# Side-chain replacements in an antibody Fv against chorismate mutase

A helical methionine, set among glutamates and lysines, is the most distinctive residue of this site on chorismate mutase from Bacillota.

Target sequence: MITVGIRGAITVEKNTKECIFASTKELVSEIMKQNNLKEQDIASIIFTATPDLDAAFPAAAVREMGLNEAALLDAVEMNVKSSMPRVIRVLMHVNVKEGFKPKHIYLKEAVKLRSDMFCKK

Starting Fv: VH: EVQLVQSGAEVKKPGESLKISCKGSGYDFTAYHIGWVRQMPGKGLEWMGIIFTSSGRTRYSPSFQGQVTISADKSISTAYLQWSSLKASDTAMYYCARNLGFYSEGDSTIWGQGTMVTVSS VL: DIQMTQSPSTLSASVGDRVTITCRASQSIKNYLAWYQQRPGKAPKLLIYKASTLQSGVPSRFSGSGSGTEFTLTISSLQPDDFATYYCQHDNFIGNPITFGQGTKVEIK

Predicted complex (target, then binder):
């Protein structure tokens, strides 16, 4: 068993609890599906949100999803000039078998943030 | 008032195409996913799939993958269920439902009134 | 995929009876189970979510219990409006497909 990091990001339609929750649930569920993860595989999830997303904590959405065993942390993203607005980022740490190849998940406008891609998704 | 209003009943012949609609009102359409449920005459409820209304991403039940297309137009708060070629076995009541299979604290699942689709020669 | 099995499929009862409907999941779904009521010709109506939490506006004669793989819907004293079909639903999308039980029809004896 080895520990692997999985990255992801999504843009949020509006700064409301409902939109933050919807985008967080979509992103986390897609990371889990594309990487064939079970709840017990997940050690921790770190969320960052850009400063313009302050209506709710992304981690609270994940608890509604039933991910109660993983350690969760919310943080504010550094307020870098000209950065993309309304972005939630995820760093997920998972315990998986050797040879696991992580699939990093970038959704909506956040597809532009994946530096290792040659084409837009 | 929060509600989902579906398009009217349809009578079709086998081989015809069809697109039925589900319009959400009284809430932020992009903050909730929309699920589709089939109920064949005298039978139970079958989950067909969902759409994340903000991103347009879909997830289908294995039984319906490739059989129907789920889509949405968030500019008019409307989700769609579409067949390219109807079969007599598609005769059923079709419901859309907000938030099916995901809970937000304090939110309830809201159902449309249903659209009866009849496919016969 | 998670299979949801309800019992009984049909139940005959009289007004005032205590009615119990069971739902069994093929693997643990923790407490992520919902109960719906569907009257003839109507859309389903949510009764209970998270196995035991009563939806706002639902009469207190409805109660839910269970966790893991076995769940129960109880109607403590059946009323005329309660003759309907009841469905359980696995309602945690995130790890598993959404599935419904096959339904339990509650009929007048």
């Amino acid at each position: 068993m080895i520990t692997v990091g999985i990255r992801g990001a999504i843009t949020v339609e509006k700064n409301t609890k409902e939109c933050i929750f919807a985008s967080t649930k979509e992103l986390v569920s897609e990371i889990m599906k594309q990487n064939n993860l079970k709840e017990q595989d997940i050690a921790s999830i770190i969320f960052t949100a850009t400063p313009d997303l302050d209506a709710a904590f992304p981690a609270a959405a994940v608890r509604e999803m039933g991910l109660n065993e993983a350690a969760l942390l919310d943080a504010v993203e550094m307020n870098v000039k000209s950065s993309m607005p309304r972005v939630i980022r995820v760093l997920m740490h998972v315990n998986v078998k050797e040879g696991f190849k992580p699939k990093h998940i970038y959704l909506k406008e956040a597809v532009k943030l994946r530096s290792d891609m040659f084409c837009k998704k | 008032e929060v509600q989902l209003v579906q398009s009217g009943a349809e009578v079709k012949k086998p081989g015809e195409s069809l697109k039925i609609s589900c319009k959400g009102s009284g809430y932020d359409f992009t903050a909730y996913h929309i699920g589709w449920v089939r109920q064949m005459p005298g039978k139970g409820l079958e989950w067909m799939g969902i759409i994340f209304t903000s991103s347009g991403r879909t997830r289908y039940s294995p039984s319906f993958q490739g059989q129907v297309t789920i889509s949405a137009d968030k500019s008019i708060s409307t989700a769609y269920l579409q067949w390219s070629s109807l079969k007599a076995s598609d005769t059923a009541m079709y419901y859309c439902a907000r938030n099916l299979g995901f809970y937000s604290e304090g939110d309830s699942t809201i159902w449309g009134q249903g659209t009866m689709v009849t496919v016969s020669s | 995929d998670i299979q949801m099995t309800q019992s009984p499929s049909t139940l005959s009862a009289s007004v005032g009876d205590r009615v119990t409907i069971t739902c069994r999941a093929s693997q643990s779904i923790k407490n992520y189970l919902a109960w719906y009521q569907q009257r003839p010709g109507k859309a389903p109506k949510l009764l209970i979510y998270k196995a035991s939490t009563l939806q706002s506006g639902v009469p207190s004669r409805f109660s839910g219990s269970g966790s893991g793989t076995e769940f129960t819907l109880t109607i403590s004293s059946l009323q005329p409006d309660d003759f309907a079909t009841y469905y359980c639903q696995h309602d945690n999308f995130i790890g598993n497909p959404i599935t419904f039980g096959q339904g339990t029809k509650v009929e007048i004896k």

Structures and outcomes alike are computed rather than measured, with each replacement judged from a prediction of the interface. Numbering is sequential along each chain; binder residues carry VH or VL, and unprefixed residues belong to the target.

Initially, VH faces a charged surface including E13, K14, E26 and E30, while VL meets M32, E39, M65 and G66. Each design is built from and compared with the working design, the best one so far.

## 1. VL G95N

With VL G95N, predicted affinity increases greatly relative to the starting Fv. The CDR-L3 glycine has no steady target contact, while asparagine only grazes M32 and K38. Such light contacts hardly explain the gain; replacing a flexible glycine may steady the loop. The replacement is kept.

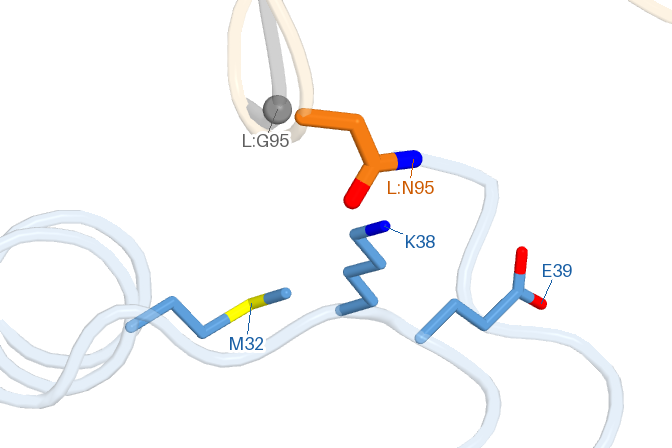
VL G95N, with the old residue in gray, the new in orange, and target M32, K38 and E39 in blue. In every panel, a dashed line is a polar contact in that particular model; the discussion ignores those that don't recur across predictions.

## 2. VH S54T, VL Y32N, VL I94M

Together, these replacements are expected to weaken binding. In CDR-H2, VH T54 trades hydrogen bonds to E13 and K108 for one to E26. In CDR-L1, VL N32 loses the tyrosine's contact with G66 and hydrogen bond to N68. VL M94 adds L67 to its contacts with M32 and M65, but the losses apparently dominate. None is kept.

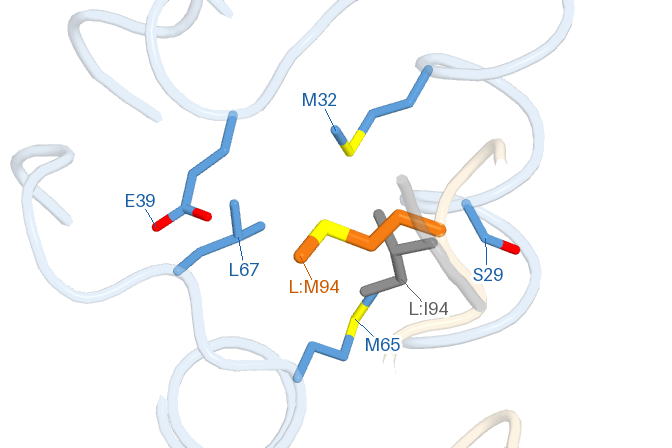
VL I94M beside target M32, M65 and L67.

## 3. VH R57K, VH F102Y

Should this pair be adopted, the target is predicted to be held far more weakly. VH R57 in CDR-H2 forms salt bridges with E26 and E30, while VH F102 in CDR-H3 has no consistent partner here. The variant cannot be placed reliably on the target, leaving the cause unresolved, and is discarded.

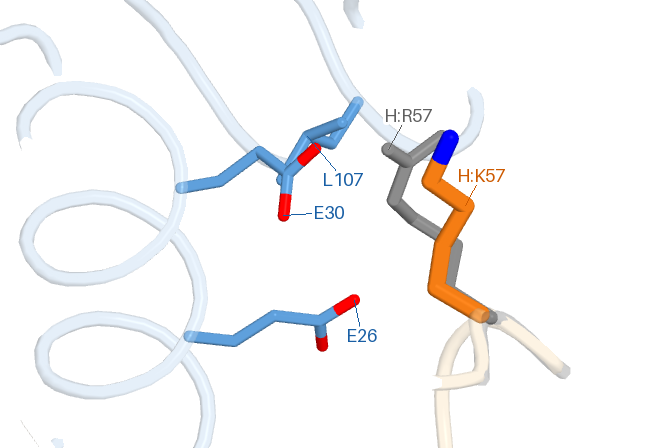
VH R57K laid onto the earlier pose, near target E26, E30 and L107.

## 4. VH R57N, VL N92L, VL I94L

As modelled, this variant seems to bind more strongly than the working design. VH N57 exchanges the arginine's salt bridges for a hydrogen bond to E26. VL L92 rests against G66, where asparagine only skims M65, and VL L94 retains contact with M32 and M65. Better nonpolar packing by CDR-L3 may offset the lost charge pairs, though no replacement is isolated. All three are carried forward.

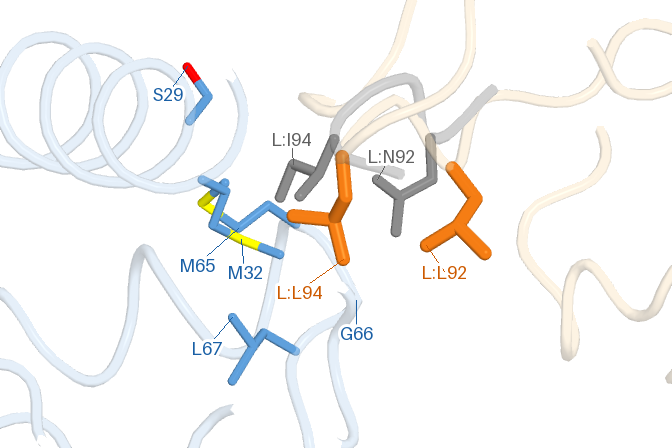
VL I94L and VL N92L beside target M32, M65 and G66.

## 5. VH Y103A, VH E105Y, VL L94M

With these replacements, computed affinity roughly matches that of the working design. VH A103 loses the tyrosine's contact with K25, VH Y105 removes a negative charge near E64, and VL M94 meets M32, E39 and L67 instead of M32 and M65. Relieved repulsion may balance lost packing. The working design stands.

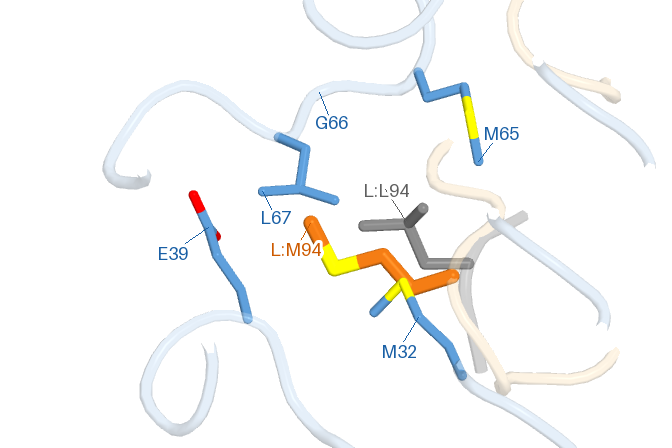
VL L94M among target M32, E39, M65 and L67.

## 6. VH Y32R, VH S55N, VH F102N

The expectation is that this set greatly weakens binding. Beforehand, VH Y32 lies against E18, VH S55 hydrogen-bonds to E26, and VH F102 leans on K25. No dependable arrangement emerges for the variant, so the loss of two aromatic rings is only a possible cause. The set is dropped.

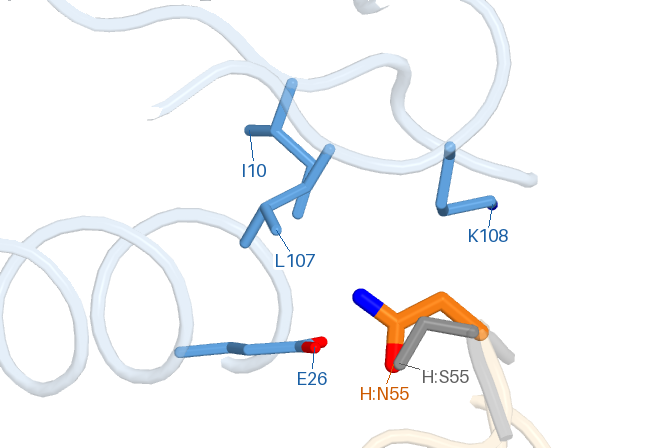
VH S55N laid onto the earlier pose, near target E26, L107 and K108.

## 7. VH T30V, VH H33F

Should these CDR-H1 replacements be adopted, the target is predicted to be held more tightly. VH V30 touches E13 as threonine does. VH F33 settles against A22 and K25, where histidine has no steady contact, and VH R59 gains contact with K33. The ring plausibly helps by covering nonpolar parts of the helix, although the valine may also contribute. Both are kept.

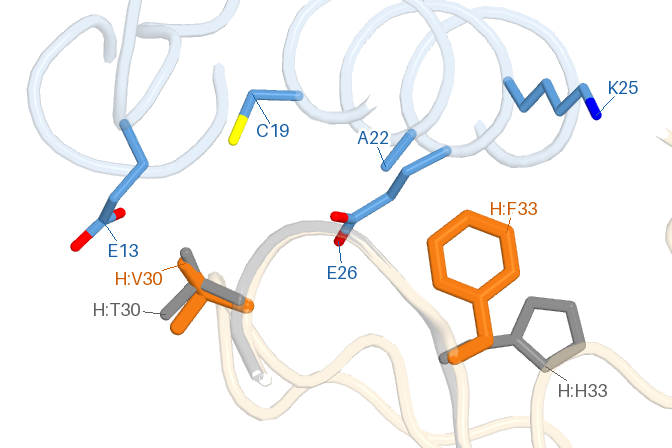
VH T30V and VH H33F beside target E13, A22 and K25.

## 8. VH Y32N, VL L94V

In the prediction, this variant seems to bind less strongly than the working design. VH N32 loses the ring's contact with E18. VL L94 now spans M32, E39, G66 and L67, whereas valine reaches only M32 and M65, and VL L92 also leaves G66. The smaller side chains probably cover the surface less well. Neither is kept.

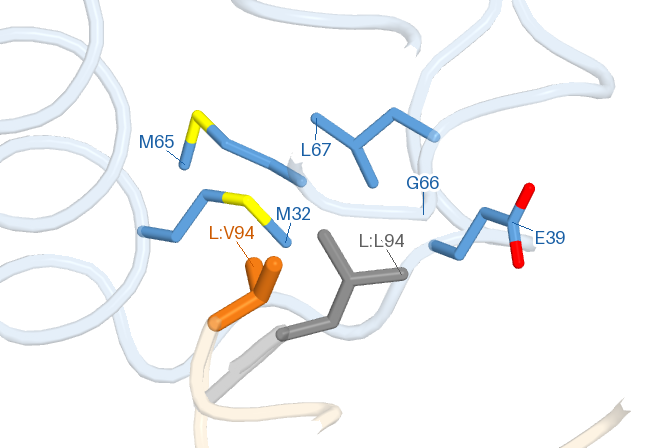
VL L94V among target M32, M65, G66 and L67.

## 9. VH D28Q, VH F52H

With this pair, predicted affinity falls far below that of the working design. VH D28 forms a salt bridge with K14, which neutral glutamine cannot reproduce, and VH F52 lies against E26. The variant's placement is too uncertain to show which change matters, and both are dropped.

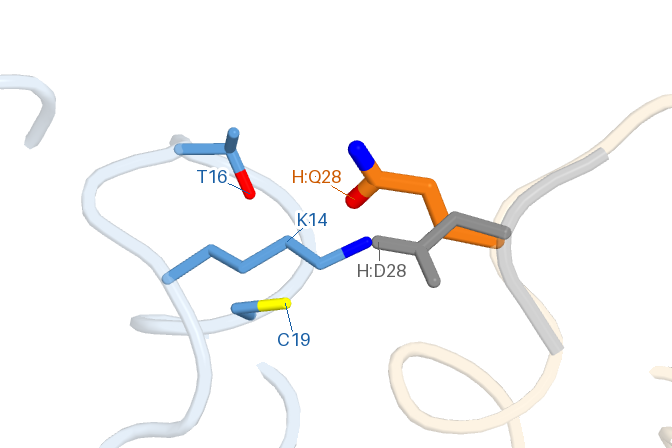
VH D28Q laid onto the earlier pose, near target K14, T16 and C19.

## 10. VH V30G, VH Y103I, VL L94K

These replacements are expected to weaken binding severely. All three positions lose their partners: E13 for VH V30, K25 and E64 for VH Y103, and the patch around M32 for VL L94. VH S54 also loses its hydrogen bond to E13. Lysine may suit that largely nonpolar patch poorly, but its share is unknown. None is retained.

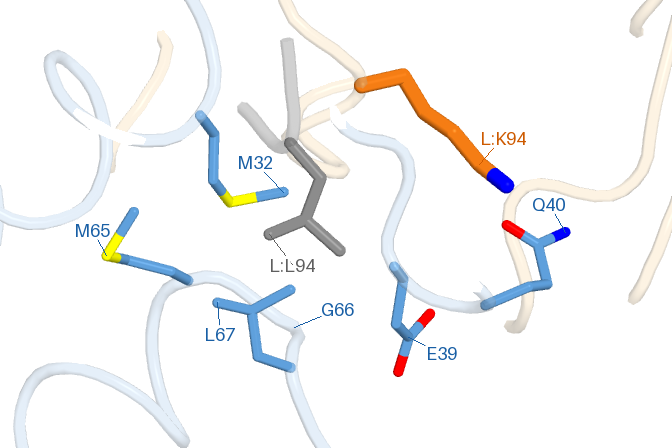
VL L94K near target M32, E39 and L67.

## 11. VH S104P

Should VH S104P be adopted, the target is predicted to be held about equally tightly. Serine brushes K25 and E64, while proline sits against E64. A backbone hydrogen bond to K25 passes from VH Y103 to VH F102, suggesting that the loop adjusts without net benefit. Serine stays.

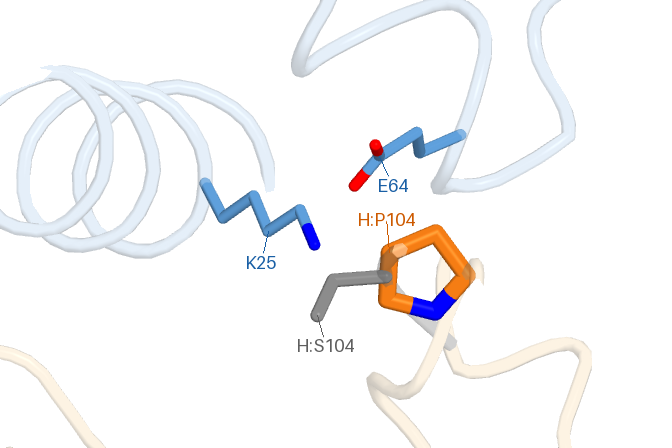
VH S104P beside target K25 and E64.

## 12. VH F102Y, VL K30S

This variant seems, by computation, to bind less strongly than the working design. VL S30 forfeits the lysine's salt bridge with E39 and hydrogen bond to the G66 backbone, presumably lacking both charge and reach. VH Y102 meets K25 more lightly than phenylalanine, and VH Y103 loses its backbone hydrogen bond there. A new hydrogen bond from VL Y32 to N68 apparently cannot compensate, and the pair is dropped.

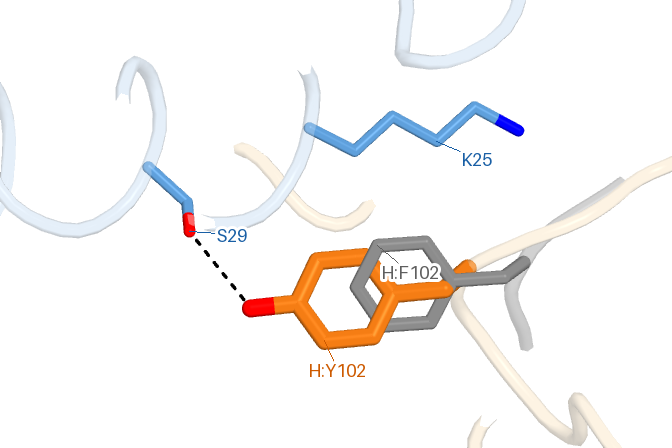
VH F102Y beside target K25 and S29.

## 13. VH F33P, VH N57F, VL N95Y

With this set, modelled affinity drops sharply relative to the working design. VH P33 loses A22 and K25, and VH F57 cannot keep the hydrogen bond to E26. VL N95 by now hydrogen-bonds to the L37 backbone, whereas tyrosine merely grazes M32. The Fv also shifts on the target and VL L92 leaves G66, so individual effects are obscured. The working design stands.

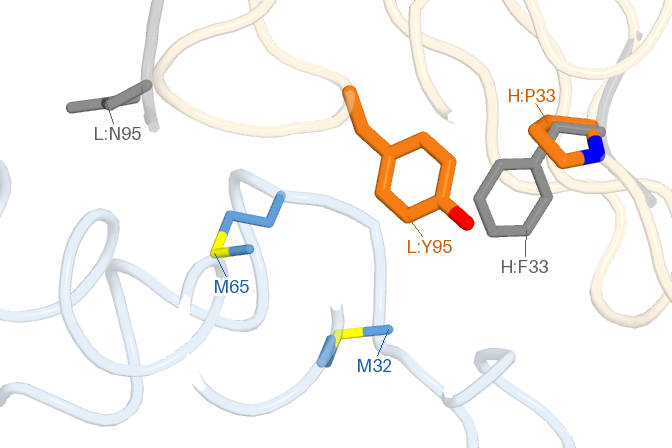
VL N95Y and VH F33P with target M32 and M65, the old binder laid onto the new pose.

## 14. VH Y103H, VL N95T

This pair is expected to leave binding essentially unchanged. VH H103 gives up the contacts with K25 and E64, while VL T95 exchanges the hydrogen bond to L37 for packing against M32. Either the lost contacts matter little or the new one offsets them. Neither replacement is adopted.

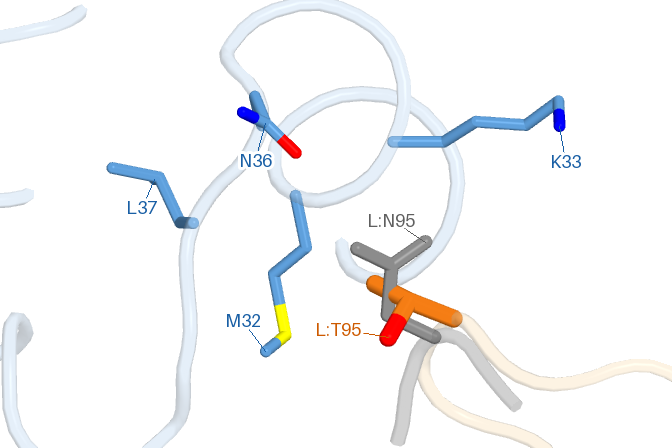
VL N95T near target M32, K33, N36 and L37.

## 15. VH Y32F, VH F52L

Should these replacements be adopted, a far weaker hold on the target is predicted. VH Y32, which contacts E18, loses its hydroxyl, and VH F52, which contacts E26, loses its ring. No trustworthy complex is obtained, so contacts cannot explain why such modest changes cost so much. Both are discarded.

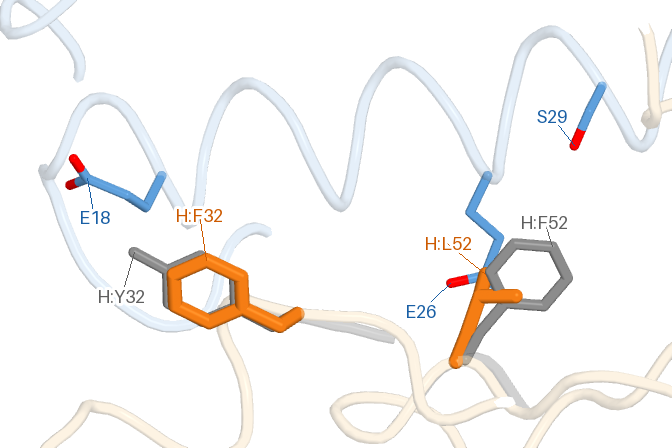
VH F52L and VH Y32F laid onto the earlier pose, near target E18, E26 and S29.

## 16. VH S104R

As modelled, the VH S104R variant seems to bind about as strongly as the working design. Serine's faint contacts with K25 and E64 give way to a positive charge near K25. The apparent tolerance of this like-charge pairing suggests a peripheral position. Serine is retained.

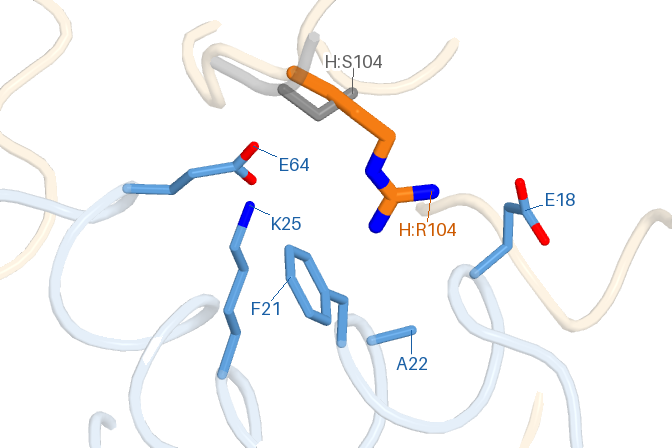
VH S104R near target E18, K25 and E64.

## The final design and what the target favors

Design 7 is the best overall, with predicted binding far stronger than at the start. It carries VH T30V, VH H33F, VH R57N, VL N92L, VL I94L and VL G95N.

Final Fv: VH: EVQLVQSGAEVKKPGESLKISCKGSGYDFVAYFIGWVRQMPGKGLEWMGIIFTSSGNTRYSPSFQGQVTISADKSISTAYLQWSSLKASDTAMYYCARNLGFYSEGDSTIWGQGTMVTVSS VL: DIQMTQSPSTLSASVGDRVTITCRASQSIKNYLAWYQQRPGKAPKLLIYKASTLQSGVPSRFSGSGSGTEFTLTISSLQPDDFATYYCQHDLFLNNPITFGQGTKVEIK

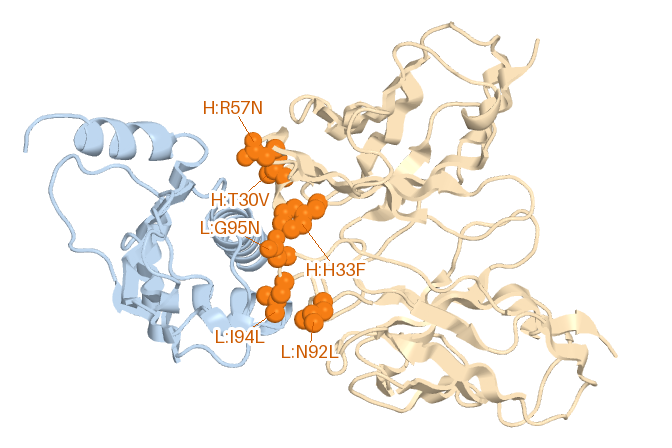
The final complex, with the target pale blue, the binder pale orange and side chains that differ from the start as orange spheres.

On VL, the predictions favor leucines at 92 and 94 over the patch formed by M32, G66 and L67, flanked by VL K30 pairing with E39 and VL Y32 against M65 and G66. VL 95 suits a small polar side chain: asparagine gives the only gain traced to a single replacement, and threonine appears tolerated.

On VH, they favor aromatic rings at 32, 33, 52 and 102 along the helix from E18 to E26. Small hydrogen-bonding residues at VH 54, 55 and 57 serve E13, E26 and K108, while VH D28, VH R59 and VH K74 pair with K14, E30 and E13, respectively. VH 103 to 105 accept several changes without predicted benefit.

The predictions disfavor designs that strip those rings, remove the charge of VH D28 or VL K30, shorten or charge VL 94, or place bulky rings at VH 57 and VL 95. These cautions come from combined replacements, so each is less certain for any one position.